The target, a MerR family transcriptional regulator from Gammaproteobacteria: MSEQRPPIEAIDVEEPEALTLYQVCSILELRTEVVCEWVAEGVVQPSGKRLGEWRFAPGQIVRARRARRLQRDLELNTESLPLVLDLLGELEQLRARLRLFEKRFLE

The starting antibody Fv, heavy and light variable domains: VH: EVQLQQSGAELVRPGASVKLSCTASGFTISDYLIHWVKQRPEQGLEWIGRIIPLNGKTRYAPKFQDKATITADTSSNTAYLQLSSLTSEDTAVYYCTRFPTDYGPLEDYWGQGTTLTVSS VL: DIQMTQTTSSLSASLGDRVTISCRASQDIFDELNWYQQKPDGTVKLLIYYASNLYSGVPSRFSGSGSGTDYSLTISNLEQEDIATYFCQQDDSYPFTFGGGTKLEIK

Predicted complex (target, then binder):
Amino acid sequence: MSEQRPPIEAIDVEEPEALTLYQVCSILELRTEVVCEWVAEGVVQPSGKRLGEWRFAPGQIVRARRARRLQRDLELNTESLPLVLDLLGELEQLRARLRLFEKRFLE
Amino acid sequence: EVQLQQSGAELVRPGASVKLSCTASGFTISDYLIHWVKQRPEQGLEWIGRIIPLNGKTRYAPKFQDKATITADTSSNTAYLQLSSLTSEDTAVYYCTRFPTDYGPLEDYWGQGTTLTVSS
Amino acid sequence: DIQMTQTTSSLSASLGDRVTISCRASQDIFDELNWYQQKPDGTVKLLIYYASNLYSGVPSRFSGSGSGTDYSLTISNLEQEDIATYFCQQDDSYPFTFGGGTKLEIK
């Protein structure tokens, strides 16, 4: 079983900071309305109560990048994104457990 | 075995149109995205666009928006690239490909390429 | 559009050498970088995906590294079959873009 993408921790060279809505929109080249819809639908979950106070932690930035790629490649509606993202996350966890098991018992 | 088999070389006149084909064997194209890439010696590799064969939705690079039309026929497991209003700038090798993805089998396949020559 | 630059267009090396091919993106592409080998007959094959992951069936003498805007492909212990042109390609954003290629020759 091969992993298509390394864990985010493998590329953590610097201490990433939480980003504002504007920064997320700029980095992902998305309109504010899209990211707001994503928050409303649970695709991503910033801290903070209002748009100007929203801060997206590094894990939510990774999730947002993945959502953008999925929507680009599969043209999924926004309502489907949380389910697909969660399923991919579970697959990654299962693959990671399998690699640890194989390392201990099959290497 | 998995293959993307492309149609043969084309020699066409300026102003005409041409339709290149890319037939998959060993897999069903409606399960994947099919991309098209243009290669010229001085321009290198250029992404033309892609299609989702299941529903026919396409995306194109801006420079190919008015030049290229990508279609697919799932019953024949074939994707197509149509190029219109041909000029000498369209002389190139054209590839169809499945690029690697993070949500399916990690597999990369390229067709053998189709040479298009536009000459008066 | 994200510009991908390979400043070295051709490279000569001896059998057994270690060569490094560089690729620079015009903006951060978050390791969404693939390396392809094109043989003289036109055959194109994936070598490295997500900047550093070795594709299945590719010899271990190939490796990828880098992050942000600067990426490299390294070929250790150069062999005759490695005569080819090598391209980097970003898949962070549409349109996908390629470096200009580096043609490797054995002297």

The site is mostly helical. Target R65, R66, R68, R69 and R72 form a positive stretch, beside acidic D73 and E75 and a hydrophobic patch of L70, L74 and L88. Target I27, L28 and E29 lie toward the light chain. Antibody residues are labelled heavy or light and numbered sequentially along each chain; unlabelled residues are the target's. All structures and binding changes here are computed predictions, not observations.

The first mutant changes D to S at heavy position 102 and F to L at light position 30. The aspartate forms a salt bridge with R66, and the phenylalanine rests against I27 and R65. This variant's predicted binding is weaker than that of the starting design, which remains the running best. No reliable pose emerges, so neither the new contacts nor the responsible mutation can be identified.

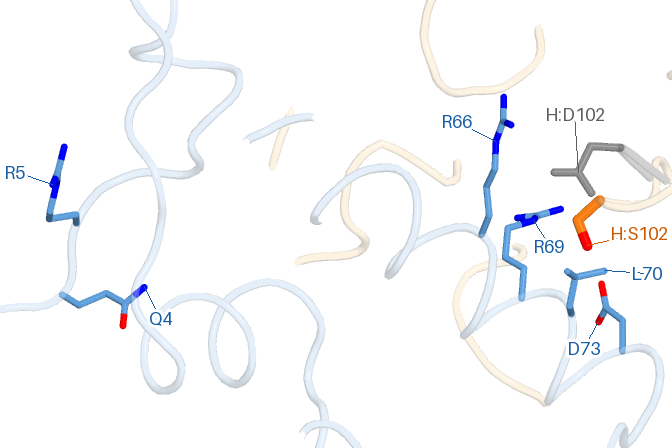
Heavy D to S at position 102 near R66, R69 and L70, with the old side chain gray, the new one orange and target residues blue. Throughout, dashed lines are the polar contacts of just the one model drawn; the text follows the consensus of the predictions, so the two can differ.

Next comes G to I at heavy position 104, in CDR-H3, where glycine makes no lasting target contact. Carrying it, the antibody is predicted to bind much like the running best, and the mutation is dropped. Isoleucine finds no partner either, suggesting that the extra bulk sits outside the interface.

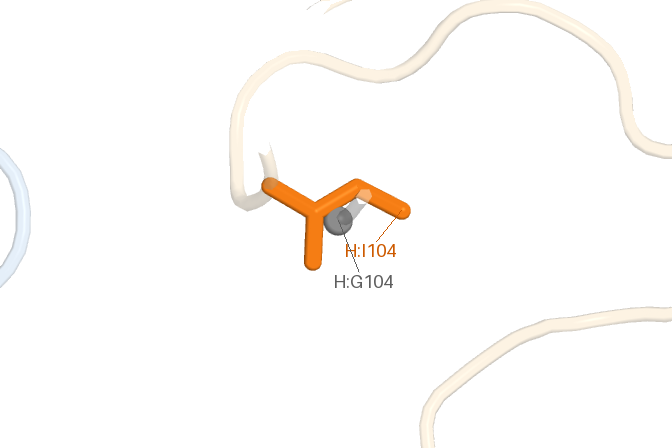
Heavy G to I at position 104, with no target residue close enough to draw.

Two CDR-H3 mutations follow: P to L at heavy position 100 and Y to F at heavy position 103. The proline has no stable contact, while the tyrosine lies against L70, D73, L74 and L88 and hydrogen-bonds to D73. The modelled interface is better, and this becomes the running best. The leucine has no stable contact either, and phenylalanine stays against D73, L74 and L88 without the hydrogen bond. Light E32 gains packing with R69, while the salt bridges from heavy K57 to E75 and heavy D102 to R66 disappear. A plain ring may suit the leucine patch, or replacing proline may relax the loop; the pair cannot separate these.

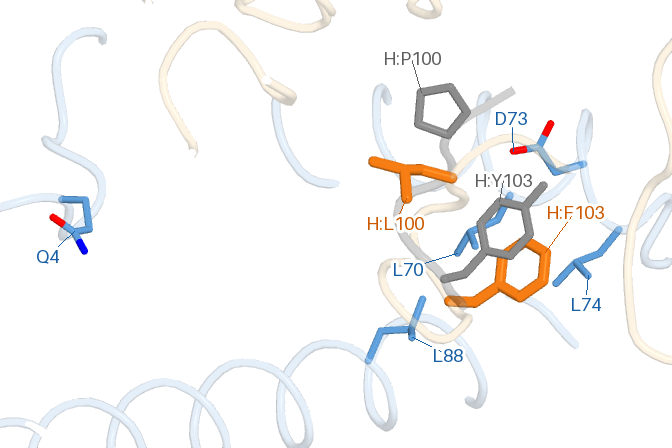
Heavy Y to F at position 103 and P to L at position 100, with L70, D73, L74 and L88.

Now take R to S at heavy position 50 with D to N at light position 92. The arginine pairs with E75 and hydrogen-bonds to the R72 backbone. The aspartate pairs with R65 and R68, while its backbone bonds to R68 and R72. Predicted binding is looser, so the running best stands. Serine loses touch with the target, and asparagine keeps only the backbone bonds. Heavy K57 and R59 pick up E75 and the R72 backbone, respectively, but apparently cannot make up for the lost charge pairs.

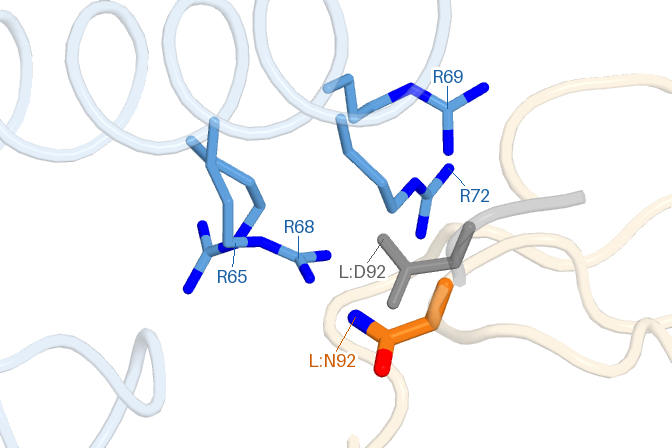
Light D to N at position 92, with R65, R68, R69 and R72.

Another mutant combines F to Q at heavy position 103 with D to E at light position 91. The ring contacts D73, L74 and L88; the aspartate has a salt bridge to R69 and backbone bonds to R69 and R72. The computed effect is strongly unfavorable, and both are discarded. Without a trustworthy pose, we can only suppose that polar glutamine suits the leucines poorly, or that glutamate is too long.

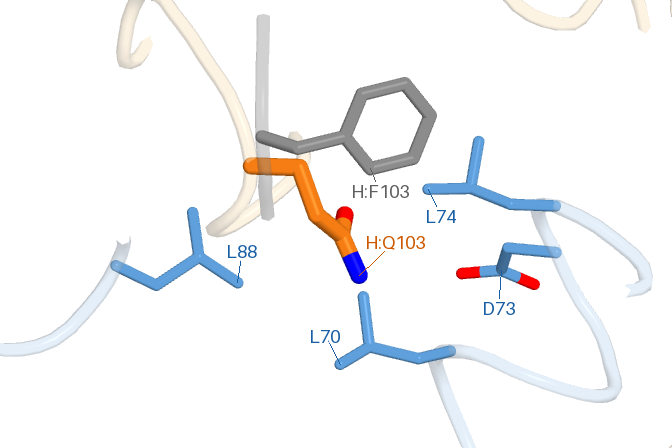
Heavy F to Q at position 103, with L70, D73, L74 and L88.

Consider K to R at heavy position 57 and E to S at light position 32. The lysine leans on E75, and the glutamate lies against R69 in a salt bridge. The predicted verdict is essentially unchanged binding, and neither is kept. Arginine adds a salt bridge to E75 as heavy R59 loses its own, and serine hydrogen-bonds to R65 instead of pairing with R69. Gains and losses may cancel.

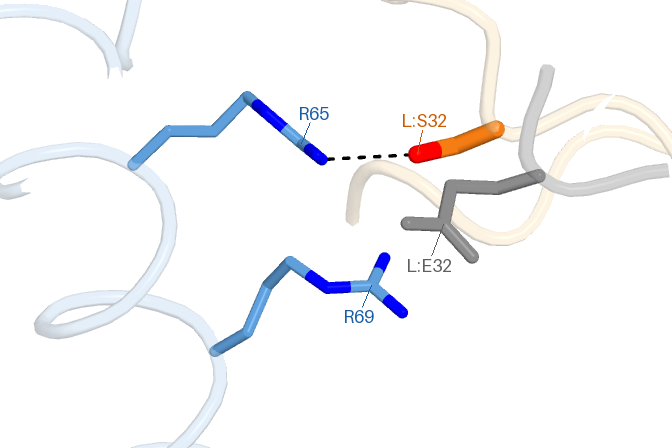
Light E to S at position 32, with R65 and R69.

The next mutant has L to K at heavy position 106 and D to F at light position 92. The leucine has no regular target partner; the aspartate holds its salt bridges to R65 and R68. This variant's predicted binding is stronger, making it the running best. Lysine stays clear of the target. Phenylalanine keeps the backbone bonds and settles against E29 and R68, while light E32 pairs with R65 and light S93 hydrogen-bonds to E29. Packing plausibly outweighs the lost salt bridges, though the lysine could contribute indirectly.

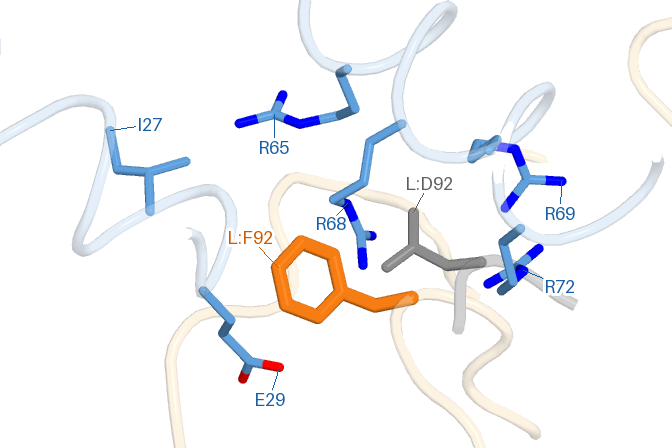
Light D to F at position 92, with E29, R65, R68 and R72.

In CDR-L3, F to L at light position 92 comes with Y to H at light position 94. The phenylalanine contacts E29 and R68; the tyrosine lies along R72 and hydrogen-bonds to D73. Carrying these, the antibody is expected to bind worse, and both are dropped. Leucine retains only the backbone bonds, and histidine keeps R72 but loses D73. Both smaller side chains seem to fall short.

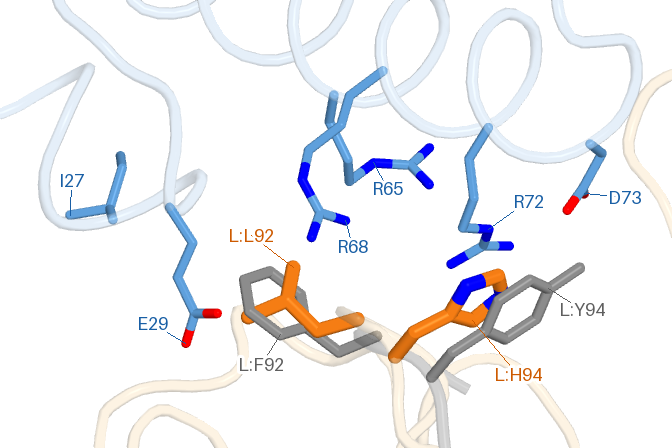
Light F to L at position 92 and Y to H at position 94, with E29, R68, R72 and D73.

Next are L to H at heavy position 33, which touches D73, and Q to R at light position 27, which hydrogen-bonds to E29. The modelled interface is much worse, leaving the running best in place. Histidine adds a bond to the D73 backbone, and arginine bonds to the I27 backbone and pairs with E29. However, packing is lost between heavy I52 and L74, light E32 and R65, and light F92 and E29. The new polar contacts may come at the expense of fit.

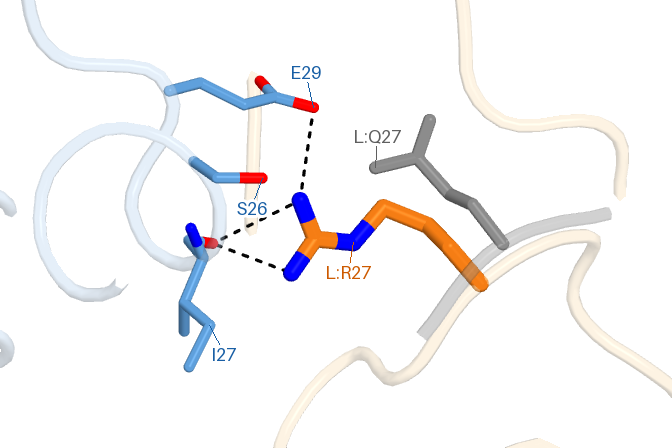
Light Q to R at position 27, with S26, I27 and E29.

Heavy position 104 is revisited with G to D; the glycine now just grazes R95. Predicted binding is about the same, and the mutation is not kept. Aspartate finds no lasting partner, while heavy D102 regains its R66 salt bridge and heavy F103 slips off L88. As with isoleucine, the position appears tolerant.

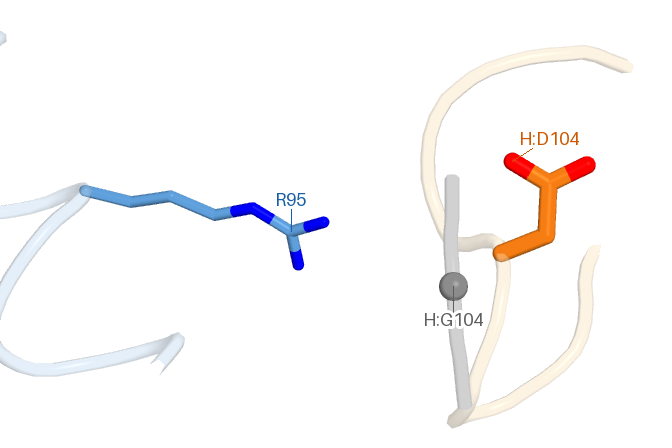
Heavy G to D at position 104, with R95.

Now D to Y at light position 91 replaces the residue that pairs with R69 and bonds through its backbone to R69 and R72. The computed effect is unfavorable, so aspartate stays. Tyrosine keeps only the backbone bond to R72, and light E32 stops packing against R65. This single mutation suggests that a compact acid beside R69 matters.

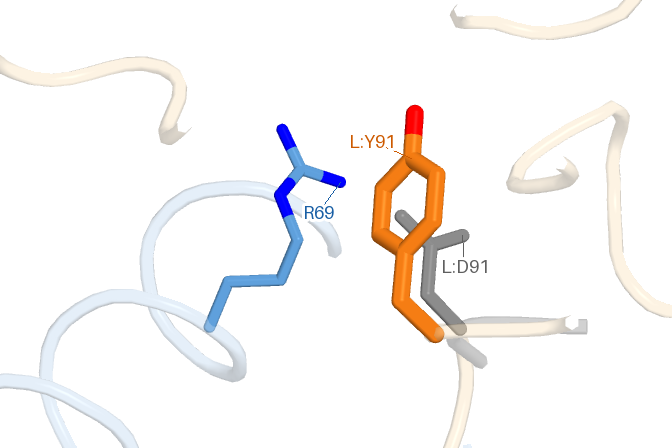
Light D to Y at position 91, with R69.

Then comes L to E at heavy position 100, where leucine only brushes R69. The predicted verdict is greatly reduced binding, and leucine stays. Glutamate makes no stable target contact, and packing is lost between heavy D102 and R69 and between light E32 and R65. Direct contacts hardly explain so large a drop; perhaps a charge here disturbs CDR-H3.

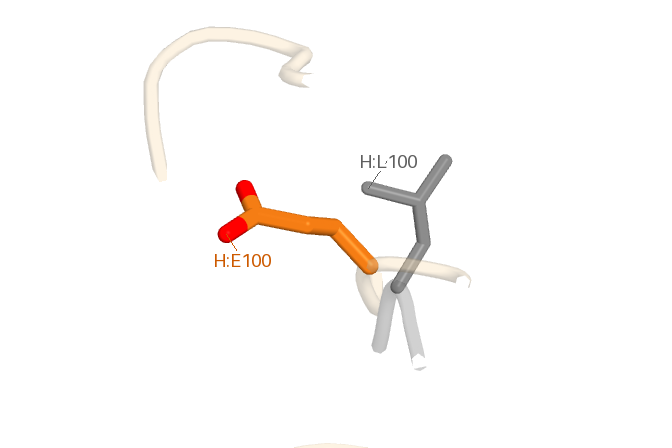
Heavy L to E at position 100, with no target residue close enough to draw.

Light position 30, whose ring rests against I27 and R65, now goes from F to S. This variant's predicted binding is stronger, and it becomes the running best. Serine scarcely reaches either residue, and light S93 loses its bond to E29, so the contacts do not explain the gain. The ring is evidently dispensable in this setting.

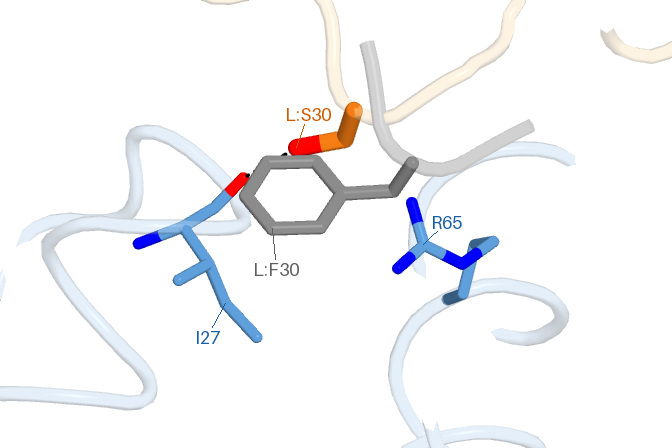
Light F to S at position 30, with I27 and R65.

Another mutant makes F to R at both heavy position 103 and light position 92. The heavy ring covers L70, L74 and L88, and the light ring meets L28, E29 and R68. Carrying both, the antibody is predicted to bind far worse, and they are discarded. No dependable pose is found. Burying charge among leucines and placing it beside target arginines are both plausible costs.

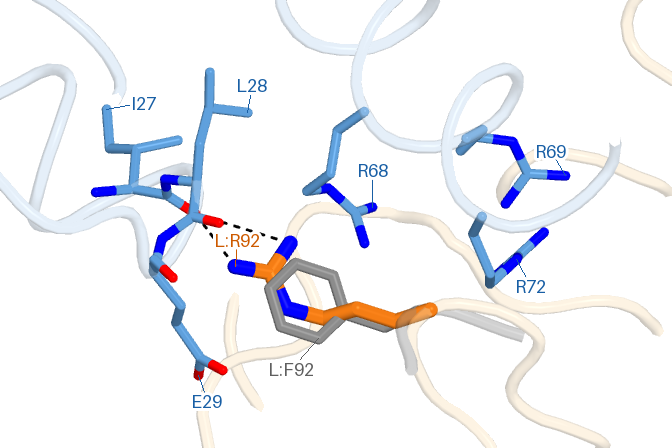
Light F to R at position 92, with L28, E29, R68 and R72.

Take D to S at light position 31, which has no persistent contact, with F to D at light position 92, again removing the ring from L28, E29 and R68. The modelled interface is worse, so the running best holds. Serine makes no steady contact. Aspartate restores the salt bridges to R65 and R68 but sits close to negative E29. Repulsion and lost packing are likely causes, though the serine's share is unknown.

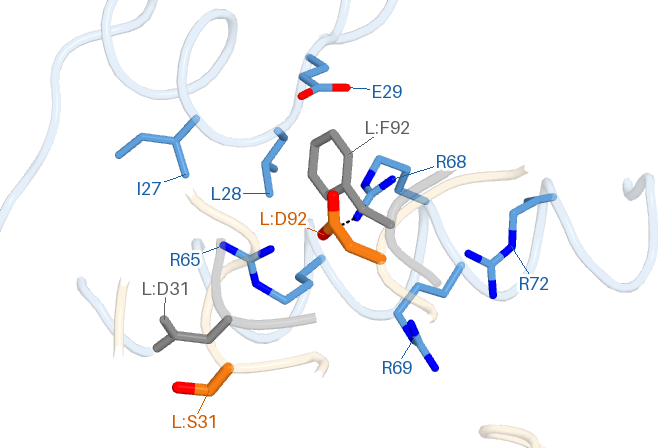
Light F to D at position 92 and D to S at position 31, with L28, E29, R65 and R68.

The overall best carries heavy L100, F103 and K106 with light S30 and F92. Its modelled interface is confident, and its predicted binding is far better than at the start.

Its sequence: VH: EVQLQQSGAELVRPGASVKLSCTASGFTISDYLIHWVKQRPEQGLEWIGRIIPLNGKTRYAPKFQDKATITADTSSNTAYLQLSSLTSEDTAVYYCTRFLTDFGPKEDYWGQGTTLTVSS VL: DIQMTQTTSSLSASLGDRVTISCRASQDISDELNWYQQKPDGTVKLLIYYASNLYSGVPSRFSGSGSGTDYSLTISNLEQEDIATYFCQQDFSYPFTFGGGTKLEIK

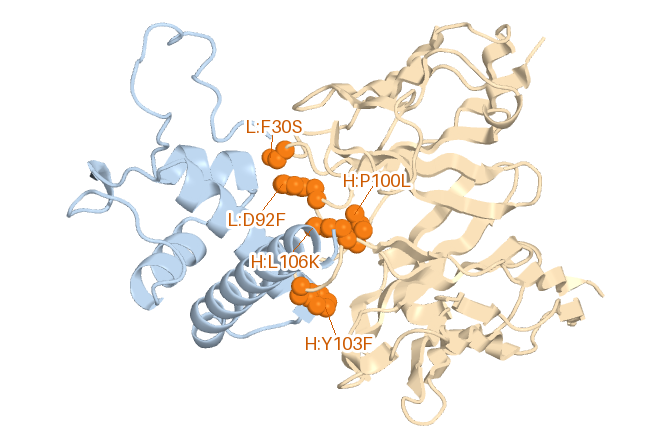
The whole final complex, with the target pale blue, the antibody pale orange and side chains that differ from the start as orange spheres.

The predictions favor aromatic packing alongside well-placed charges. They favor phenylalanine at heavy 103 for the leucine patch and at light 92 against L28, E29 and R68, although neither was changed alone. Aspartate at light 91 serves R69, supported by acidic light E32 and heavy D102. Heavy R50 pairs with E75, heavy L33 and I52 cover D73 and L74, and light Y94 and F96 lie against R72. Small serine suits light 30, and heavy 104 is tolerant. The predictions argue against glutamate at heavy 100, tyrosine at light 91 and, less certainly, polar or charged replacements for the two key rings, or new salt bridges that cost packing.